A glutamate on an exposed loop, with an arginine as its next neighbor, gave this binding site its character. It belonged to our target, an HTH gntR-type domain-containing protein from Streptomycetaceae, and the binder facing it was an antibody Fv.

The target had this sequence: MNIDRSVPVWPQVADELRRRLDAGRYAAGERFPGTVDIAAEFKVSQSTAQKAVVALRKEGLLYTVLGQGSFVAEK

The antibody started out like this: VH: QVQLVQSGAEVKKPGASVKVSCKASGYTFIFFAIHWVRQAPGQGLEWMGYIGILKGITKYNEKFRGKATMTSDTSASTAYMELSSLRSDDTAVYYCARRDKTDYAFQYWGQGTTVTVSS VL: DIVMTQSPSTLSASVGDRVTITCKASQDIENVLAWYQQKPGKAPKLLISDASKLASGVPSRFSGSGSGTEFTLTISSLQPDDFATYFCQQYYKTPRTFGQGTKLEIK

In silico complex, binder last:
């Protein structure tokens, strides 16, 4: 995936992660990568990665388990 | 250190059922799905599906829907796969597997459980 | 389903040889491919993830390359311990699928 840095970056990260979730690359009910790991993979800031994760959570694709992190929703 | 230990070999007659267990240790069990993979004698590997432990969410390869039932017992850190209405072509080695913590390849495998279905 | 096709099915080689095994995907899977080694009676062992990432504890004589639809596993100098069957696997989308395997035999 190529990120276009001339436009906002976090929506592009969110779009790619959404595509992966829709394809089933992440097992439903398991822990989703943390923002540090996402930032490292996409070569973006942790702030950018967090914005993407927050968007996916608001869409119901992820959910938070307090103290344990984000998990992949069944959708 | 992550370890997956499976139940022992089973010999069954056609029409019976079998339940294979996969006991996990060395990690937080609810963080990772357990996948099941089968290998018929002299054959390649087939992905059967997974169980996401936290909520018990299952995903089956359509080929095995209705044949396999995947469950887990979080208090025992154990995943199970039950095969119903066994036929001779269900004879295979059945593996449980878990992904690596950073990528999604299967880094950890159980030792395999041989299920033999014969008259 | 994404079909994974390996070649060759069987490969005979001598200790010290450089060997290459090819895996072809029926559609673009980016780099989302793993290689496994399996010896008789044993579980598969992960060698390579994400097409080229060497798994922990795997000797550096193993390497992987490719992206899109064509991938290779290379053993730069074959050792006695390397005679086994090798499988590729895509995990780009569900269902995960394996190649049919390549048996590497001693010549």

Every structure and outcome here came from prediction, and no affinity was measured. I'll mark antibody residues HC or LC, for heavy or light chain, numbered sequentially along each chain. Residues without a chain label are the target's.

In the starting model, that glutamate, Glu30, formed a salt bridge with HC Arg99 and a hydrogen bond with the backbone of HC Ala33. The heavy chain also covered the strand residues Tyr63, Gln68 and Phe71, while the light chain met the helix bearing Arg19 and Ala23. Each variant was compared with the working design, meaning the best one up to that point.

We begin with LC Ser52Asn, in CDR-L2, where the serine had no lasting contact with the target. Predicted binding stayed about the same. The asparagine did not reach the target either, which probably explains why the exchange mattered so little, and the serine stayed.

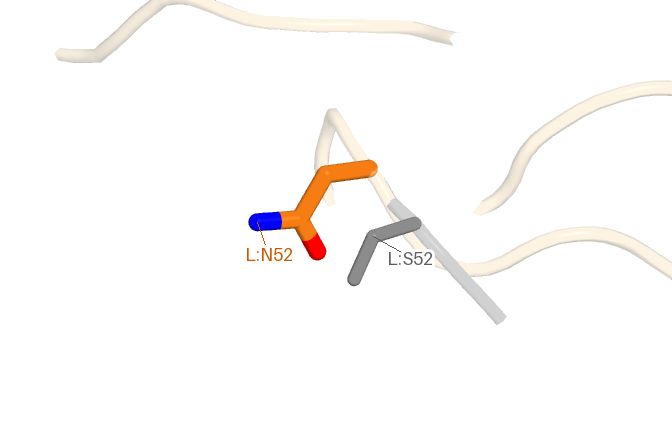
LC Ser52Asn is shown with the old side chain in gray and the new one in orange, and with no target residue, blue in these close-ups, near enough to draw. Throughout, dashed lines are the polar contacts of just the one model drawn; a bond that most other predictions lack is treated as absent in the text.

HC Ala33Met lengthened a side chain in CDR-H1, at the alanine whose backbone bonded to the target's Glu30. This variant was far less likely to bind, by the model, and was dropped. It could not be placed reliably on the target, so there were no new contacts to inspect. My inference is that a backbone approaching the target this closely left little room for methionine.

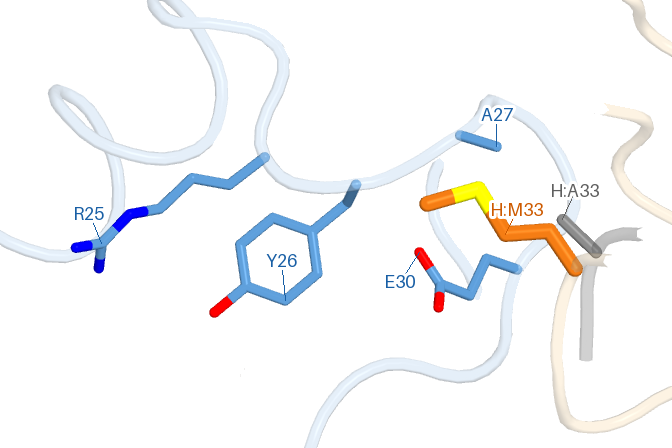
HC Ala33Met is shown with target residues Arg25, Tyr26, Ala27 and Glu30.

HC Ala33His put a polar ring at the same spot beside Glu30. The substitution was predicted to weaken binding greatly, and again no trustworthy arrangement of the complex emerged. Since a flexible, nonpolar side chain and a rigid, polar one fared alike, size seemed the likelier problem. Alanine was retained.

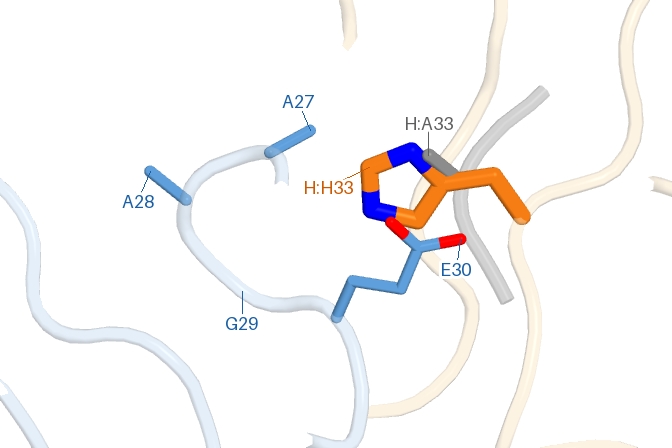
HC Ala33His appears beside the target loop from Ala27 to Glu30.

Over in CDR-L3, LC Thr94His replaced a threonine whose backbone was hydrogen-bonded to the backbone of the target's Ala23. Expected affinity hardly moved. Histidine kept that bond and rested against Gly24, but the neighboring LC Lys93 lost its contact with Ala23. The gain and the loss may have cancelled, and the variant was not carried forward.

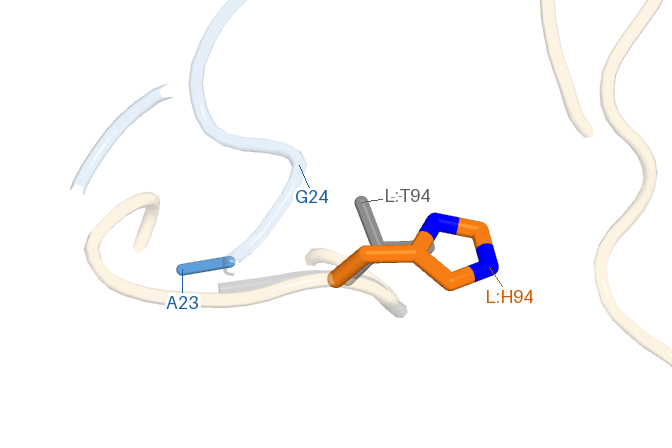
LC Thr94His is shown with target residues Ala23 and Gly24.

HC Lys101His changed a CDR-H3 lysine that had no steady partner on the target. The complex was predicted to be about as stable as before, so lysine stayed. Histidine found no partner either, a reminder that a residue can sit in CDR-H3 without taking part in the interface.

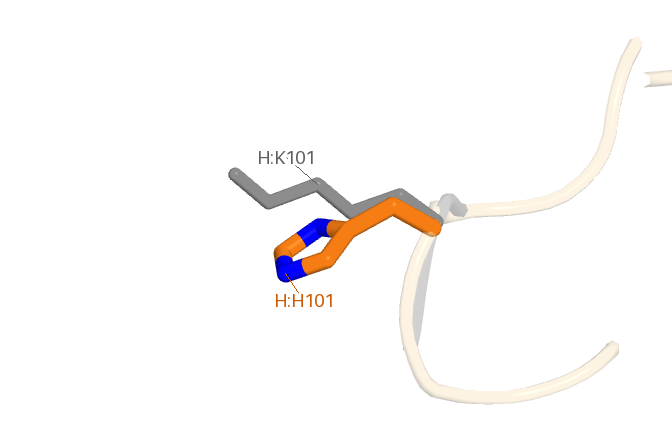
HC Lys101His is shown with no target residue close enough to draw.

HC Gly52Glu introduced an acidic side chain into CDR-H2, where the glycine only grazed the target's Ala28 and Gly29. It was predicted to destabilize the complex severely and was set aside. The model gave no dependable placement for this variant. Glycine has only a hydrogen for a side chain, so its faint contact may have marked a space that the target loop needed to occupy.

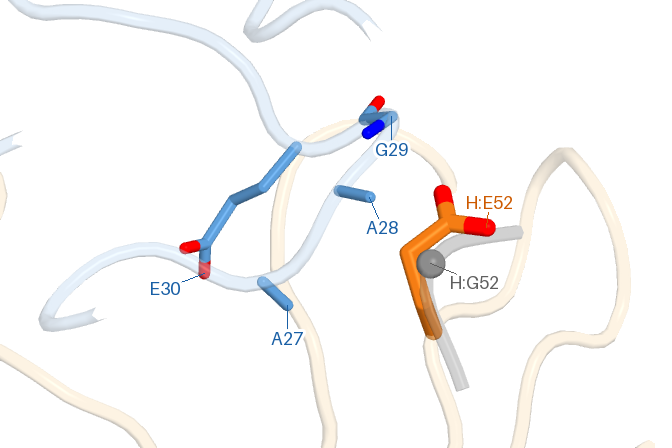
HC Gly52Glu appears with target residues Ala27, Ala28, Gly29 and Glu30.

Back in CDR-H1 came HC Phe31Leu. The phenylalanine lay against the target's Arg31, Gln68 and Phe71, and shared a main-chain hydrogen bond with Arg31. By the model, the variant was about as likely to bind as the working design, which stood unchanged. Leucine preserved all of those contacts, suggesting that an aromatic ring was not required to cover this patch.

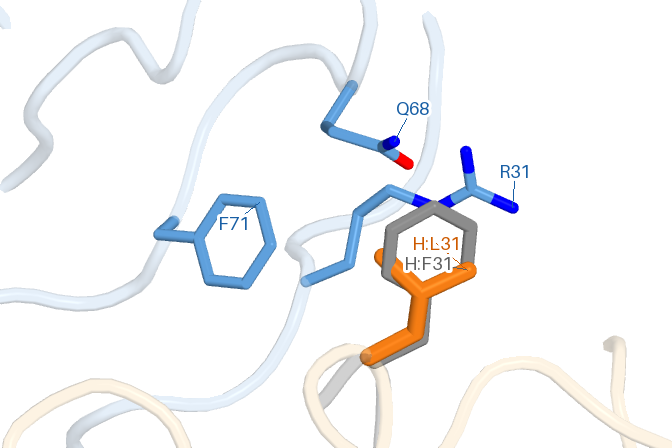
HC Phe31Leu is shown with target residues Arg31, Gln68 and Phe71.

LC Tyr92Trp enlarged an aromatic residue in CDR-L3 that hydrogen-bonded to the target's Arg19 and leaned on Arg25. There was no appreciable change in predicted binding. Yet tryptophan merely brushed Arg19, Ala23 and Arg25, and the hydrogen bond was gone. The contacts did not explain why that cost so little. Tyrosine remained in place.

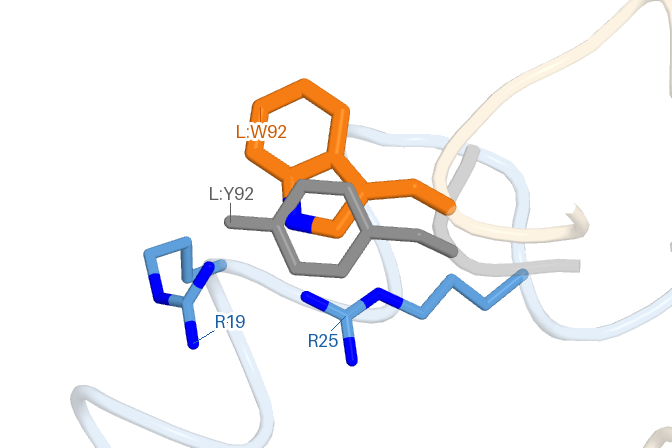
LC Tyr92Trp appears alongside the target's Arg19 and Arg25.

With HC Gly52Asp we return to the glycine that skimmed Ala28 and Gly29 of the target. This substitution was expected to reduce affinity sharply, and it was discarded. As with glutamate, no reliable bound structure came out, so shortening the side chain by a carbon offered no relief. Crowding was a plausible cause, but both replacements were acids, and repulsion from the nearby Glu30 could also have contributed.

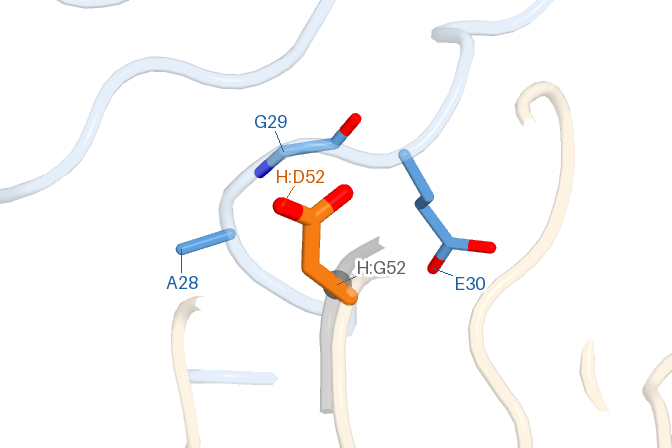
HC Gly52Asp is shown with target residues Ala28, Gly29 and Glu30.

HC Phe31Tyr added a hydroxyl to the ring that touched the target's Arg31, Gln68 and Phe71. The modelled stability of the complex was essentially unaltered. Tyrosine held on to Arg31 and Phe71, backbone bond included, and now met Gln68 through a hydrogen bond. Such a bond often gains little when both partners could bond to water instead, which may have been the case here. Phenylalanine stayed.

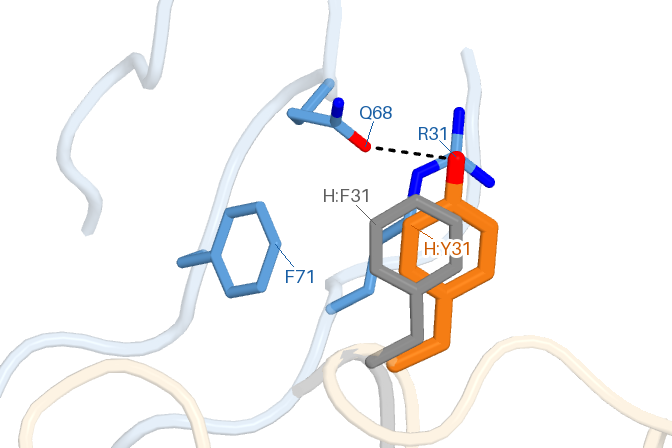
HC Phe31Tyr is drawn with the target's Arg31, Gln68 and Phe71.

One residue earlier, HC Ile30Thr replaced an isoleucine that made only glancing contact with the target's Gly29 and Phe71. It was predicted neither to strengthen nor to weaken binding noticeably, and was not adopted. Threonine lightly touched those residues and Gln68, while HC Tyr50 settled against Ala28. The position appeared too peripheral for its polarity to matter much.

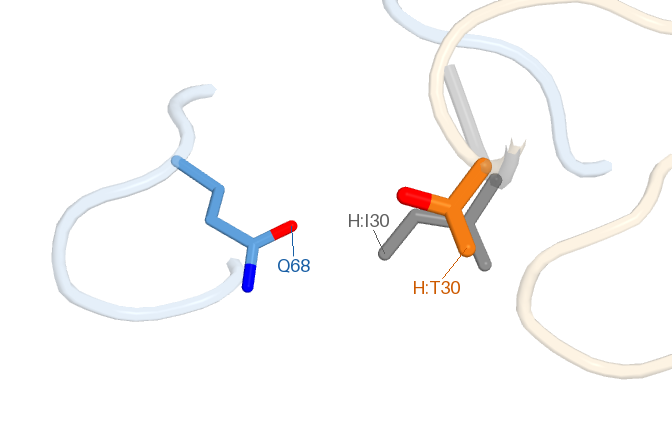
HC Ile30Thr is shown near the target's Gln68.

In CDR-L1, LC Val32Asp put a negative charge where valine had rested against the target's Arg25. The model made this variant much less likely to bind, and valine was kept.

The aspartate did form a salt bridge with Arg25. In addition, HC Leu54 reached Val65, and HC Tyr104 gained contact with Arg25 and a hydrogen bond to Tyr26. However, the backbone bond from HC Ala33 to Glu30 disappeared, as did the contact between LC Lys93 and Ala23. Perhaps the new pairing shifted the antibody off a more valuable interaction, or failed to repay the cost of stripping water from a carboxylate. The lesson is to inspect the whole interface whenever an attractive salt bridge appears.

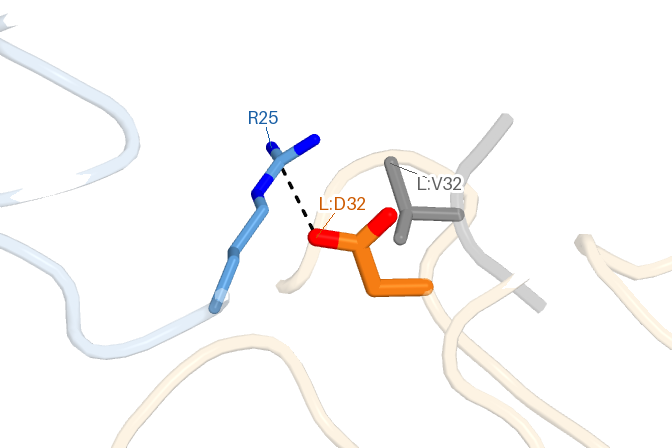
LC Val32Asp appears with the target's Arg25.

HC Ile57Val trimmed a carbon from a CDR-H2 residue that sat against the target's Ala28 and Glu74. Predicted affinity held level. Valine reached the same partners, so the extra carbon apparently contributed little, and the working design kept its isoleucine.

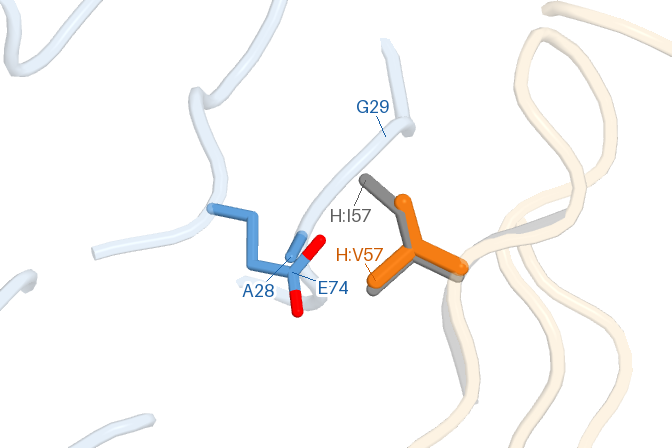
HC Ile57Val is shown with target residues Ala28, Gly29 and Glu74.

LC Thr94Leu revisited the CDR-L3 threonine that was linked, backbone to backbone, with the target's Ala23. This substitution was predicted to strengthen binding, and the variant became the working design. Leucine preserved the hydrogen bond and lay against Gly24. Histidine had done that too, but with leucine, LC Lys93 also stayed on Ala23. A glycine leaves the target's backbone exposed, and a nonpolar side chain probably covered that surface well without disturbing its neighbor.

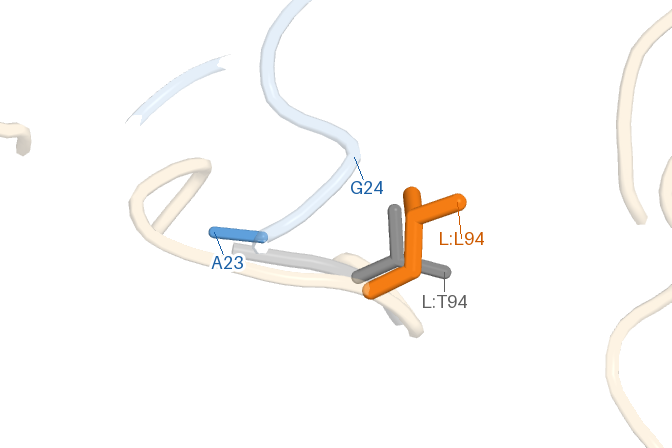
LC Thr94Leu is drawn with the target's Ala23 and Gly24.

On that background, LC Asn31Lys added a positive charge to CDR-L1, at an asparagine with no persistent target contact. The variant was about equally likely to bind, by the model, and was left behind. Lysine also stayed clear of the target. Elsewhere, HC Ala33 nestled against Glu30, evidently without enough effect to change the outcome.

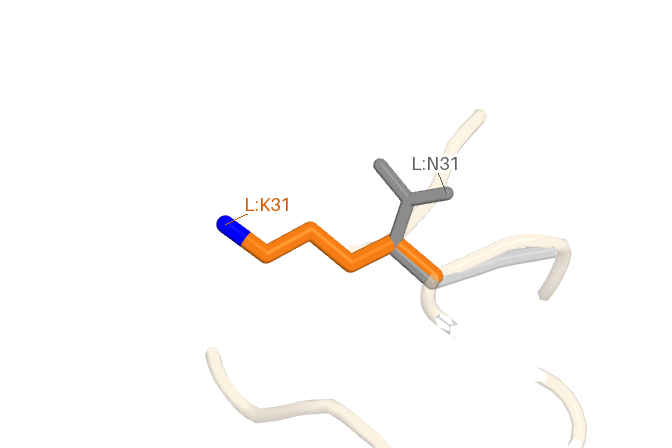
LC Asn31Lys is shown with no target residue within drawing distance.

HC Arg99His altered the CDR-H3 arginine that, in the working design, lay along the target's Glu30 and formed a salt bridge with it. The change was expected to enhance affinity, and it was carried forward. Histidine remained against Glu30 and made a hydrogen bond in place of the salt bridge, while HC Ala33 came into closer contact with the same glutamate. That alanine contact had also appeared with LC Asn31Lys to no clear benefit, so it was unlikely to be the whole explanation. More plausibly, a compact ring suited this confined spot better than a long, flexible arginine, while still giving the carboxylate a polar partner.

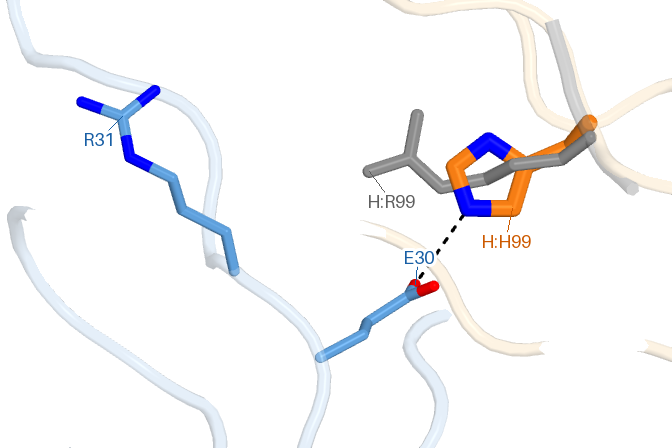
HC Arg99His appears with target residues Glu30 and Arg31.

HC Phe31Thr placed a small polar residue where phenylalanine spanned the target's Arg31, Gln68 and Phe71. Predicted stability was much the same, so the working design did not change. Threonine gave up Gln68 and Phe71 but kept both its contact and its backbone bond with Arg31. Meanwhile, HC Thr102 met Asp37 and LC Val32 regained its contact with Arg25, which may have compensated. Every residue tried here preserved the backbone bond, suggesting that it mattered more than the side chain.

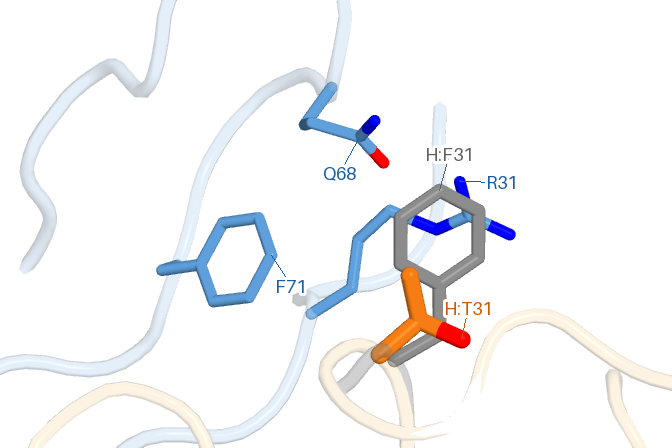
HC Phe31Thr is shown with the target's Arg31, Gln68 and Phe71.

The best design overall therefore carried LC Thr94Leu + HC Arg99His. It was predicted to bind far more strongly than the starting antibody, and its interface was modelled with confidence.

Its sequence was: VH: QVQLVQSGAEVKKPGASVKVSCKASGYTFIFFAIHWVRQAPGQGLEWMGYIGILKGITKYNEKFRGKATMTSDTSASTAYMELSSLRSDDTAVYYCARHDKTDYAFQYWGQGTTVTVSS VL: DIVMTQSPSTLSASVGDRVTITCKASQDIENVLAWYQQKPGKAPKLLISDASKLASGVPSRFSGSGSGTEFTLTISSLQPDDFATYFCQQYYKLPRTFGQGTKLEIK

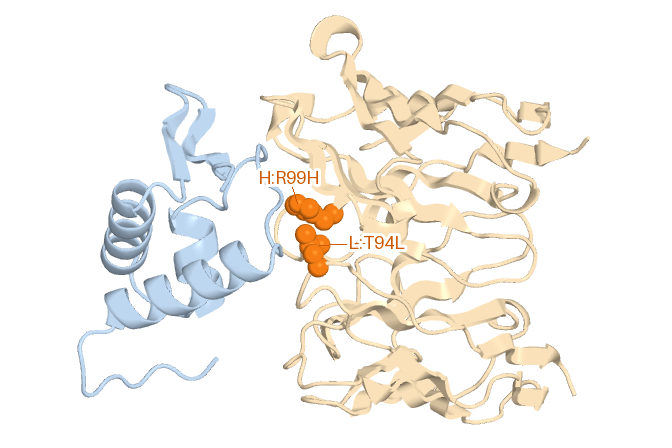
The whole final complex is shown with the target in pale blue, the antibody in pale orange, and the side chains of LC Thr94Leu + HC Arg99His as orange spheres.

So what did this target want from a binder? The predictions favored a close fit along its stretch from Ala23 to Arg31, held by backbone hydrogen bonds from LC Leu94, HC Ala33 and HC Phe31. They preferred a compact hydrogen-bonding partner for Glu30, histidine at HC 99, and a nonpolar cover for Gly24, leucine at LC 94. Around that core, HC 31 accepted aromatic, aliphatic or small polar side chains, HC 57 either isoleucine or valine, and LC 92 either tyrosine or tryptophan. HC Tyr50, HC Leu54, HC Lys55, HC Tyr104, LC Glu30 and LC Lys93 also lined the interface, although their preferences went untested.

The predictions argued against bulk at HC 33, against an acid in place of the glycine at HC 52, and against aspartate at LC 32, however inviting the target's Arg25 looked. Above all, they favored leaving room for the loop that carries Glu30.